A tryptophan sits in the middle of the site on this target, tRNA 2-thiouridine synthesizing protein A from Desulfonatronum. The binder is a 64-residue minibinder that meets it with two helices.

Target sequence: MEILTMETRTMQETHPSEWEFDEEFDGGEETCGRVIINLYTYLLPMPPGTKVLLISKDPAAHIEFPAWCRMTKNTLLDKRHPYYLIEYKPELKKE

Starting binder: SDEDDDEDIIDIVIALKFIKDSIDYIKRNGLRDPRILKIIIDLLSLLIPYLIPKLIRLAEKLNQ

Modelled complex:
């Protein structure tokens, strides 16, 4: 049975195949600040250690997302614009 | 040390841009989703202490 279907194949063919991630978030062409707000809202219910493939076509992404990871203490595992592999380590979830 | 200064400036500029974008977002959309406001406030709370020593270093260099 071929249940392997079209949507998954399309989304993943443009990043390094060895990258492993649990979630995918498409920031499109929105500014990095807007993307960060939406990404953190999306990740809020996720457990620490969740790996997310962030897609951002903002030309500033290659500068801004590494800085955002420094500021928020999330780990930038790898990057290849427009793809950013981030490990979610929520300082924002402290009680 | 020029590279450390560049990183400080980049981080300050990104934070200022985020503050402006957050204000613009609130003005345009209001506060209809309480999760968005909480995320904005939480992100700002992380940025401020991270940036304070960078701002102090910059101010000290400008006073030389």
């Amino acid at each position: 049975m071929e249940i392997l279907t079209m949507e998954t194949r399309t989304m993943q063919e443009t990043h390094p195949s060895e990258w492993e991630f649990d979630e995918e978030f498409d920031g499109g062409e929105e500014t990095c600040g807007r993307v960060i707000i939406n990404l953190y809202t999306y990740l809020l219910p996720m457990p620490p250690g969740t790996k997310v493939l962030l897609i951002s076509k903002d030309p500033a992404a290659h500068i801004e997302f590494p800085a955002w990871c420094r500021m928020t203490k999330n780990t930038l595992l790898d990057k290849r614009h427009p793809y950013y592999l981030i490990e979610y380590k929520p300082e924002l979830k402290k009680e | 040390s020029d590279e450390d200064d560049d990183e400080d400036i980049i981080d300050i500029v990104i934070a200022l841009k985020f503050i402006k974008d957050s204000i613009d977002y609130i003005k345009r959309n209001g506060l209809r989703d309480p999760r968005i406001l909480k995320i904005i406030i939480d992100l700002l709370s992380l940025l401020i202490p991270y940036l304070i020593p960078k701002l102090i270093r910059l101010a000290e260099k400008l006073n030389q």

That tryptophan, Trp68, shares a hydrophobic patch with target Ile36, Ile37 and Met71, bordered by Tyr40 and the charged Glu64 and Arg70. All structures and outcomes here are computational predictions, with no experimental measurement behind them. Mutations are always in the binder, and each variant is made from the running best, initially the starting design.

## Variant 1: I10K+F18V

Binder Ile10 only grazes target Ile63, while Phe18 rests against target Gly33, Ile37 and Trp68. The I10K+F18V complex is predicted to hold together far less tightly than the starting one. No reliable binding arrangement emerges, so there are no new contacts to inspect. Valine may be too small to replace the ring, though the added lysine could also contribute.

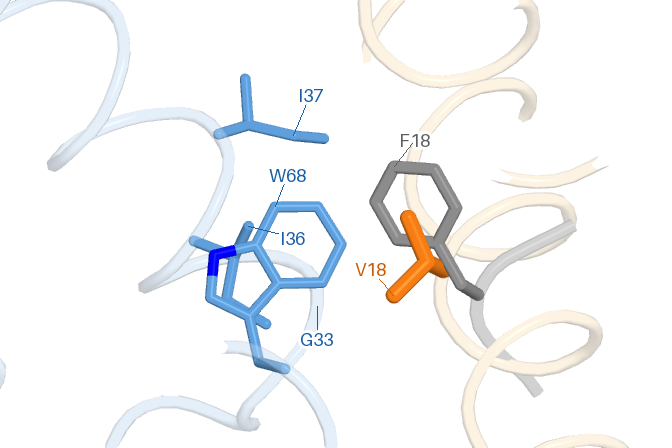
F18V beside target Gly33, Ile36, Ile37 and Trp68, with the old side chain gray, the new one orange and target residues blue. Only one of the repeated predictions is pictured each time, with dashes for its possible hydrogen bonds; some don't hold up in repeat predictions, and the text doesn't count them.

## Variant 2: D21E+L47I

Binder Asp21 just reaches target Thr31, and Leu47, on the second helix, lies against target Trp68 and Met71. Predicted binding improves after D21E+L47I, and both mutations are carried forward. Ile47 keeps the same partners, Glu21 brushes target Gly33, and binder Leu46 trades target Leu92 for Tyr40. A subtly better fit is plausible, but neither mutation can be credited alone.

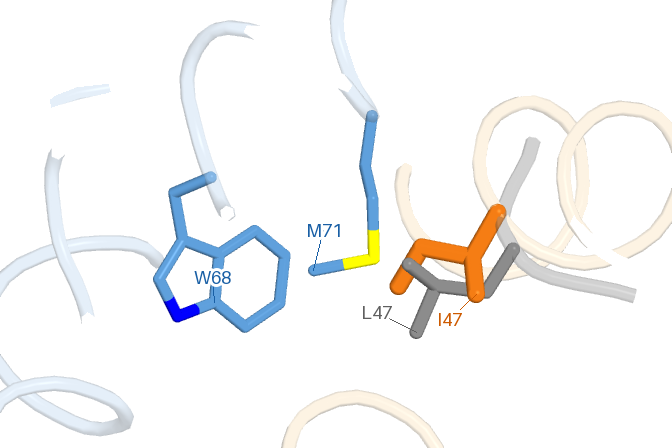
L47I beside target Trp68 and Met71.

## Variant 3: I39L+Y50F

On the second helix, Ile39 contacts target Ile37, Tyr40 and Thr41, and Tyr50 contacts target Arg70 and Met71. The prediction marks I39L+Y50F as probably a worse binder. Both new side chains keep those partners, while binder Leu46 loses target Tyr40. So small a change in contacts does little to explain the result.

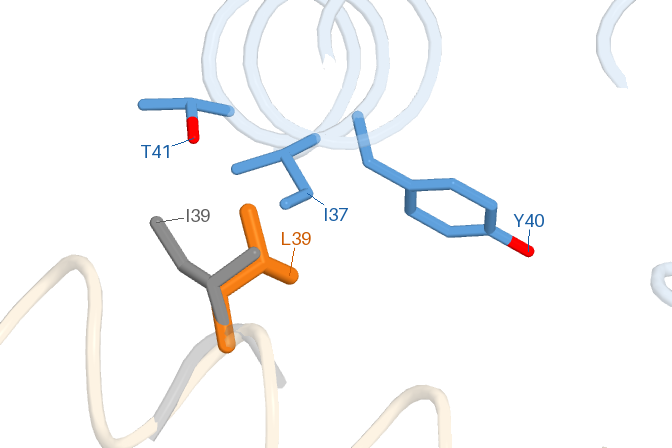
I39L beside target Ile37, Tyr40 and Thr41.

## Variant 4: E7I+I39F

Binder Glu7 forms a salt bridge with target Arg70, and Ile39 sits against target Ile37, Tyr40 and Thr41. In silico, E7I+I39F should lower affinity sharply. Ile7 still touches Arg70 but cannot pair with its charge. Phe39 meets target Tyr40 and Leu44, and binder Leu43 leaves target Ile36, Ile37 and Tyr40 for Trp68. Both the lost salt bridge and the rearranged packing may be costly.

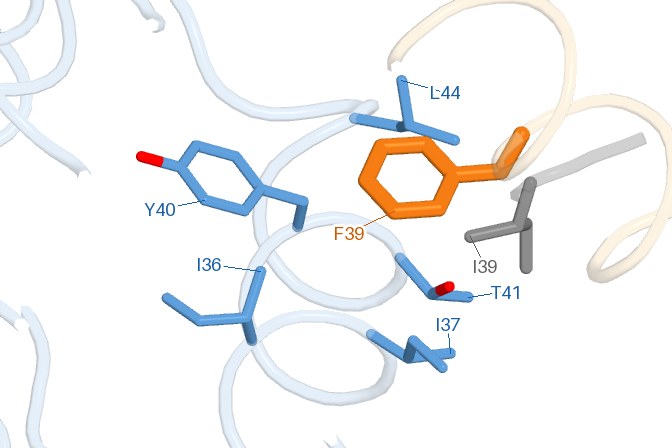
I39F with target Ile36, Ile37, Tyr40, Thr41 and Leu44.

## Variant 5: I10Y+A15Q

On the first helix, Ile10 skims target Ile63 and Arg70, and Ala15 skims target Met71. The I10Y+A15Q variant is expected to bind much less strongly. Tyr10 finds no stable partner. Gln15 settles against Met71, while binder Ile14 loses both Met71 and Ile63, suggesting that the larger side chains disturb their neighbour's packing.

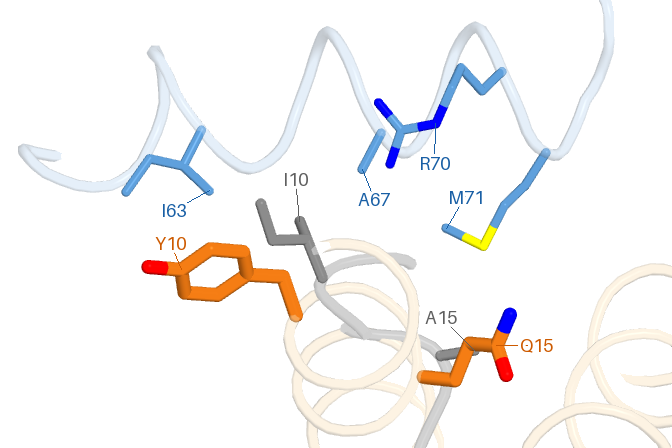
I10Y+A15Q with target Ile63, Ala67, Arg70 and Met71.

## Variant 6: I10Q+F18L

Binder Ile10 lightly touches target Ile63 and Arg70, and Phe18 covers target Ile37 and Trp68. The modelled I10Q+F18L complex is less tightly bound than the running best. Gln10 leans on Ile63, Leu18 shifts to target Gly33 and Ile36, and binder Glu7 loses its salt bridge. Neither binder position 14 nor 18 now covers Trp68, which may account for part of the loss.

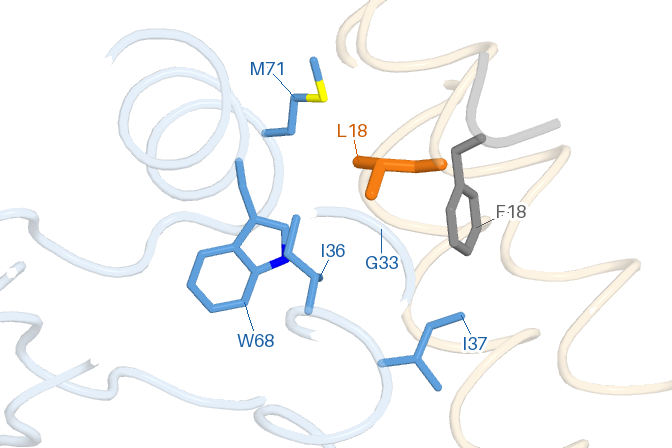
F18L among target Gly33, Ile36, Ile37, Trp68 and Met71.

## Variant 7: F18M+I40L

Binder Phe18 lies on target Ile37 and Trp68, while binder Ile40 only brushes Ile37. Computed binding deteriorates greatly after F18M+I40L. Met18 touches target Gly33 and Trp68, and Leu40 engages Ile37, but binder Ile14 loses Trp68. A flexible methionine may substitute poorly for a flat, rigid ring, although the contacts do not explain the size of the drop.

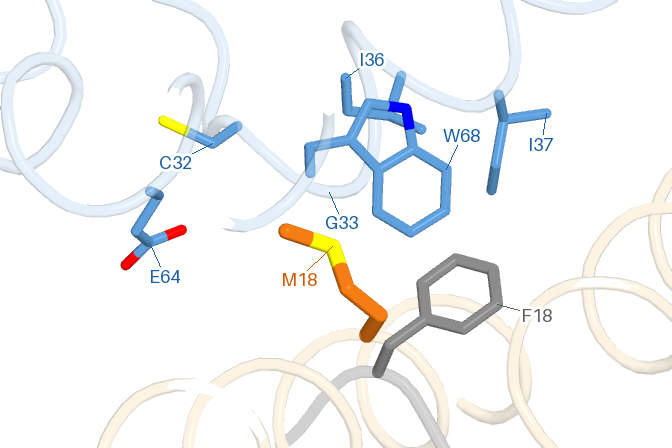
F18M among target Cys32, Gly33, Ile36, Ile37, Glu64 and Trp68.

## Variant 8: F18H+L43F

Binder Phe18 contacts target Ile37 and Trp68, and Leu43 nestles among target Ile36, Ile37 and Tyr40. F18H+L43F is predicted to make a far worse binder. His18 meets target Ile36, Trp68 and Met71, and Phe43 spans target Ile36, Tyr40, Trp68 and Thr72. Binder Ile14 and Ile47 both lose Trp68. The polar histidine may suit this oily patch badly, and Phe43 may crowd its neighbours.

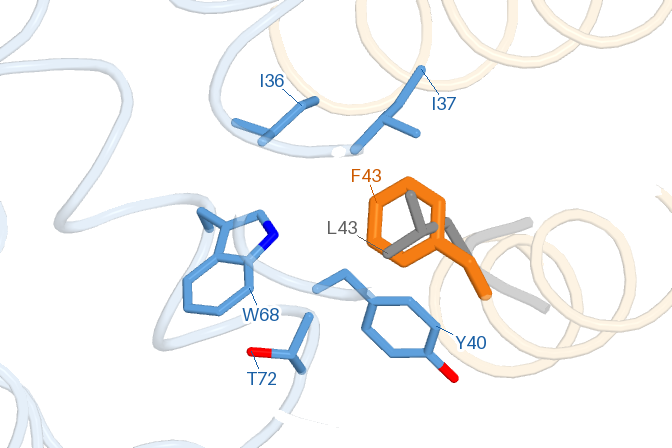
L43F with target Ile36, Ile37, Tyr40, Trp68 and Thr72.

## Variant 9: I14V+F18M

Binder Ile14 touches target Ile63, Glu64, Trp68 and Met71, and Phe18, one turn along, touches target Ile37 and Trp68. By computation, I14V+F18M should lower affinity. Val14 contacts target Glu64, Ala67 and Met71, and Met18 contacts target Ile36 and Trp68. Binder positions 18, 39 and 43 all lose Ile37, so poorer coverage of that residue is a possible cause.

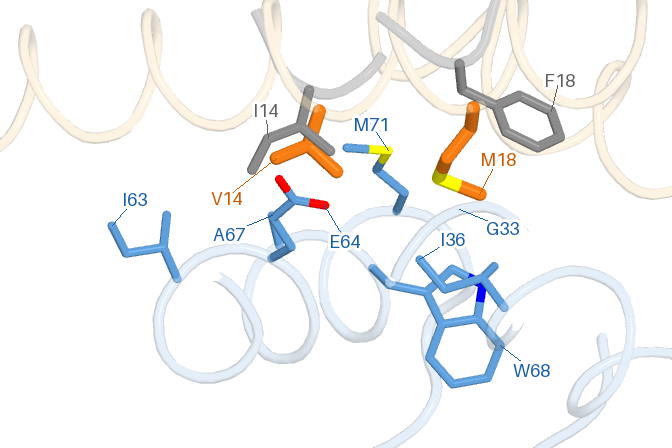
I14V+F18M with target Gly33, Ile36, Ile63, Glu64, Ala67, Trp68 and Met71.

## Variant 10: E7N+F18L

Binder Glu7 pairs with target Arg70, and Phe18 rests on target Ile37 and Trp68. The E7N+F18L variant is predicted to bind less strongly. The shorter, neutral Asn7 makes no lasting contact, Leu18 settles on target Ile36, and binder Ile47 loses Trp68. The design probably suffers from giving up a charge pair and tryptophan packing together.

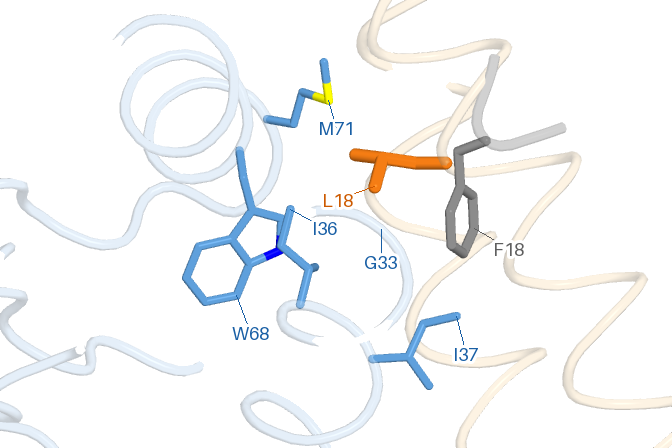
F18L beside target Gly33, Ile36, Ile37, Trp68 and Met71.

## Variant 11: D11L+I14V

Binder Asp11 makes a salt bridge to target Arg70, and Ile14 lies against target Ile63, Glu64, Trp68 and Met71. The D11L+I14V complex is computed to be less tightly bound than the running best. Leu11 reaches target Ala67 and Met71, Val14 keeps only Glu64 and Trp68, and binder Tyr50 loses Arg70. The new hydrophobic contacts apparently do not repay the lost salt bridge and packing.

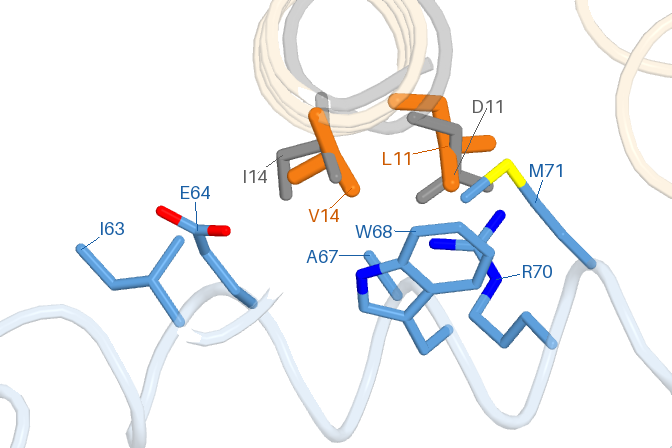
D11L+I14V with target Ile63, Glu64, Ala67, Trp68, Arg70 and Met71.

## Variant 12: I14K+A15M

Binder Ile14 sits against target Ile63, Glu64, Trp68 and Met71, with Ala15 just reaching Met71. Predicted binding deteriorates severely after I14K+A15M. The binder can no longer be placed on the target with confidence. Burying a lysine's charge beside Trp68 could be costly even with Glu64 nearby, and methionine may not fit where alanine does.

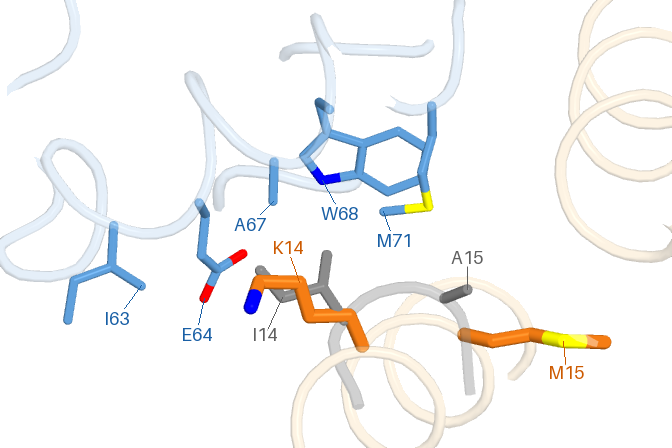
I14K+A15M with target Ile63, Glu64, Ala67, Trp68 and Met71.

## Variant 13: E7L+D11Y

Binder Glu7 and Asp11, a helical turn apart, both form salt bridges with target Arg70. Modelling rates E7L+D11Y as probably a worse binder. Leu7 has no stable partner, while Tyr11 hydrogen-bonds to Arg70 and lies on target Ala67 and Met71. Binder Ile14 loses target Ile63 and Met71. A neutral hydrogen bond seems a poor exchange for charge pairing with the arginine.

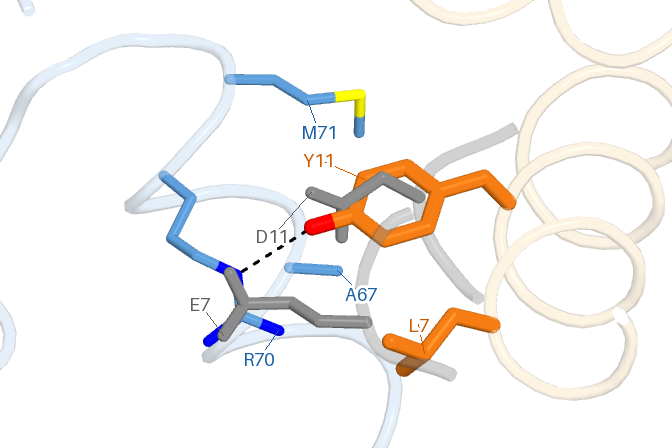
E7L+D11Y beside target Ala67, Arg70 and Met71.

## Variant 14: I14T+S22Y

Binder Ile14 contacts target Ile63, Glu64, Trp68 and Met71, whereas Ser22, further along the first helix, has no consistent partner. In silico, I14T+S22Y should raise affinity, and it becomes the running best. Thr14 touches target Glu64, Ala67 and Met71. Tyr22 lies over target Gly33 and Ile37 and hydrogen-bonds to the Gly33 backbone, while binder Phe18 exchanges Ile37 for target Cys32 and Ile36. Glycine leaves its backbone accessible, which plausibly suits tyrosine's ring and hydroxyl, but the threonine's contribution cannot be separated out.

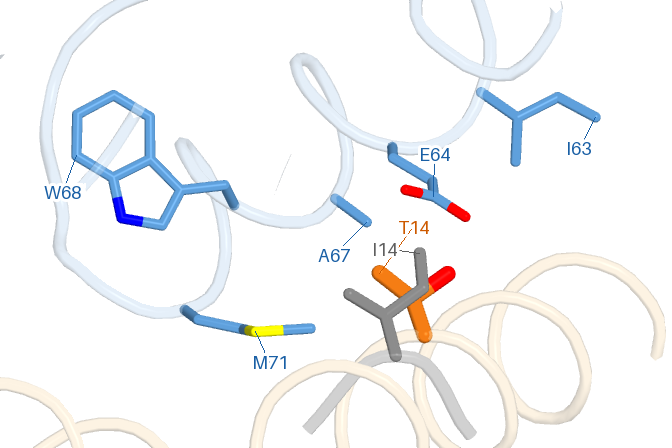
I14T with target Ile63, Glu64, Ala67, Trp68 and Met71.

## Variant 15: L46I+Y50F

On the second helix, Leu46 touches target Thr72, and Tyr50 touches target Arg70 and Met71. The L46I+Y50F variant is expected to bind more strongly, and both mutations are kept. Ile46 contacts Met71 as well as Thr72, binder Ile47 loses Met71, and Phe50 retains the tyrosine's partners. Packing around Met71 may fit better. Y50F is also part of the unfavorable variant 3, so its value may depend on the mutations around it.

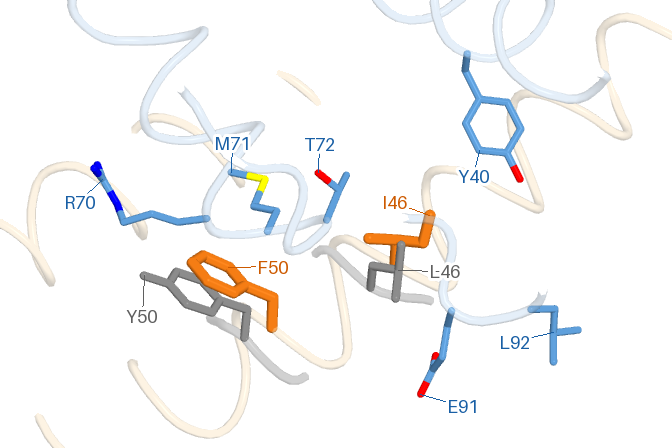
L46I+Y50F with target Tyr40, Arg70, Met71, Thr72, Glu91 and Leu92.

## Variant 16: K17H+F18K

Binder Lys17 forms a salt bridge with target Glu64, and Phe18 now sits among target Cys32, Gly33, Ile36, Glu64, Trp68 and Met71. The K17H+F18K complex is predicted to be less tightly bound than the running best. His17 hydrogen-bonds to Glu64, and Lys18 takes over the salt bridge but otherwise touches only Gly33. Binder Glu21 loses its hydrogen bond to target Thr31. The relocated charge pair probably cannot replace the ring's hydrophobic packing.

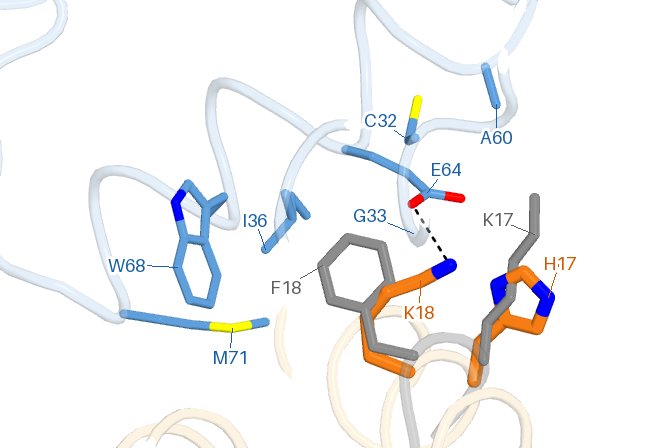
K17H+F18K with target Cys32, Gly33, Ile36, Ala60, Glu64, Trp68 and Met71.

## Variant 17: D2N+L44I

Neither Asp2, near the binder's N-terminus, nor Leu44, on its second helix, stays in touch with the target. Computed binding remains comparable after D2N+L44I, and the running best is unchanged. The new residues also stay clear of the target, which probably explains the neutral result despite a few shifted contacts elsewhere.

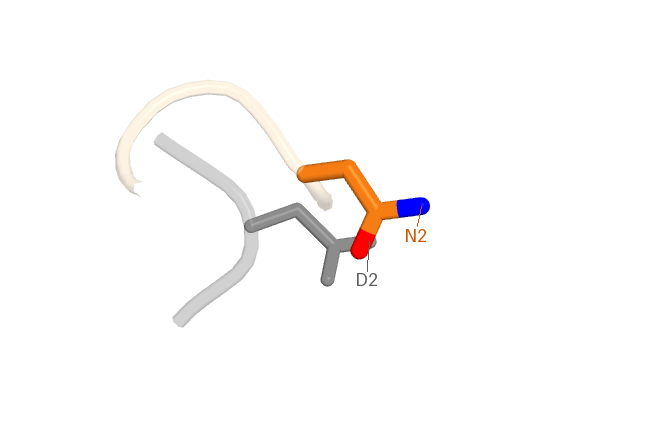
D2N, with no target residue near enough to be drawn.

## Variant 18: D11E+F50Y

Binder Asp11 pairs with target Arg70, and Phe50 rests on target Arg70 and Met71. The prediction marks D11E+F50Y as a far worse binder. Glu11 keeps its salt bridge, but binder Glu7 loses its own, and Tyr50 holds only Met71. The longer acid, the restored hydroxyl or both may upset the arrangement around Arg70, conservative as each change looks.

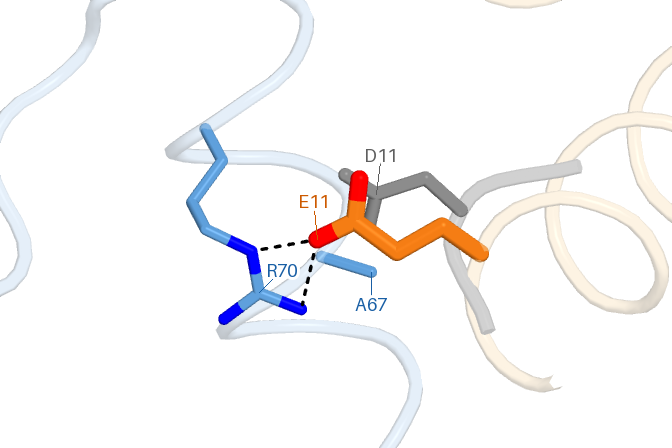
D11E beside target Ala67 and Arg70.

## What the target wants

The overall best is variant 15, which carries I14T+D21E+S22Y+L46I+L47I+Y50F. It is predicted to bind far better than the starting design, with a confidently modelled interface.

Final binder: SDEDDDEDIIDIVTALKFIKEYIDYIKRNGLRDPRILKIIIDLLSIIIPFLIPKLIRLAEKLNQ

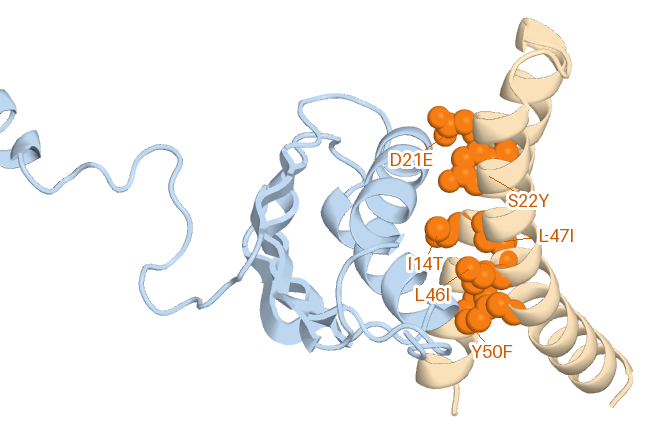
The whole final complex, with the target pale blue, the binder pale orange and side chains that differ from the start as orange spheres.

Because mutations come in pairs, preferences at single positions are inferences. At the centre, the predictions favor phenylalanine at binder position 18, against target Ile36, Trp68 and Met71. Every variant with valine, leucine, methionine, histidine or lysine there fares worse. Nearby, they favor binder Tyr22 over target Gly33 and Ile37, together with the small, uncharged Thr14.

At the rim, they favor matched polar groups: binder Glu7 and Asp11 on target Arg70, binder Lys17 on target Glu64, and binder Glu21 hydrogen-bonded to target Thr31. From the second helix, they favor aliphatic Ile39 and Leu43 along the target helix bearing Ile37 and Tyr40, with binder Ile46 and Phe50 around target Met71.

The predictions argue against replacing binder Phe18, removing the acids at positions 7 and 11, putting lysine at 14, enlarging Ala15, or introducing phenylalanine at 39 or 43.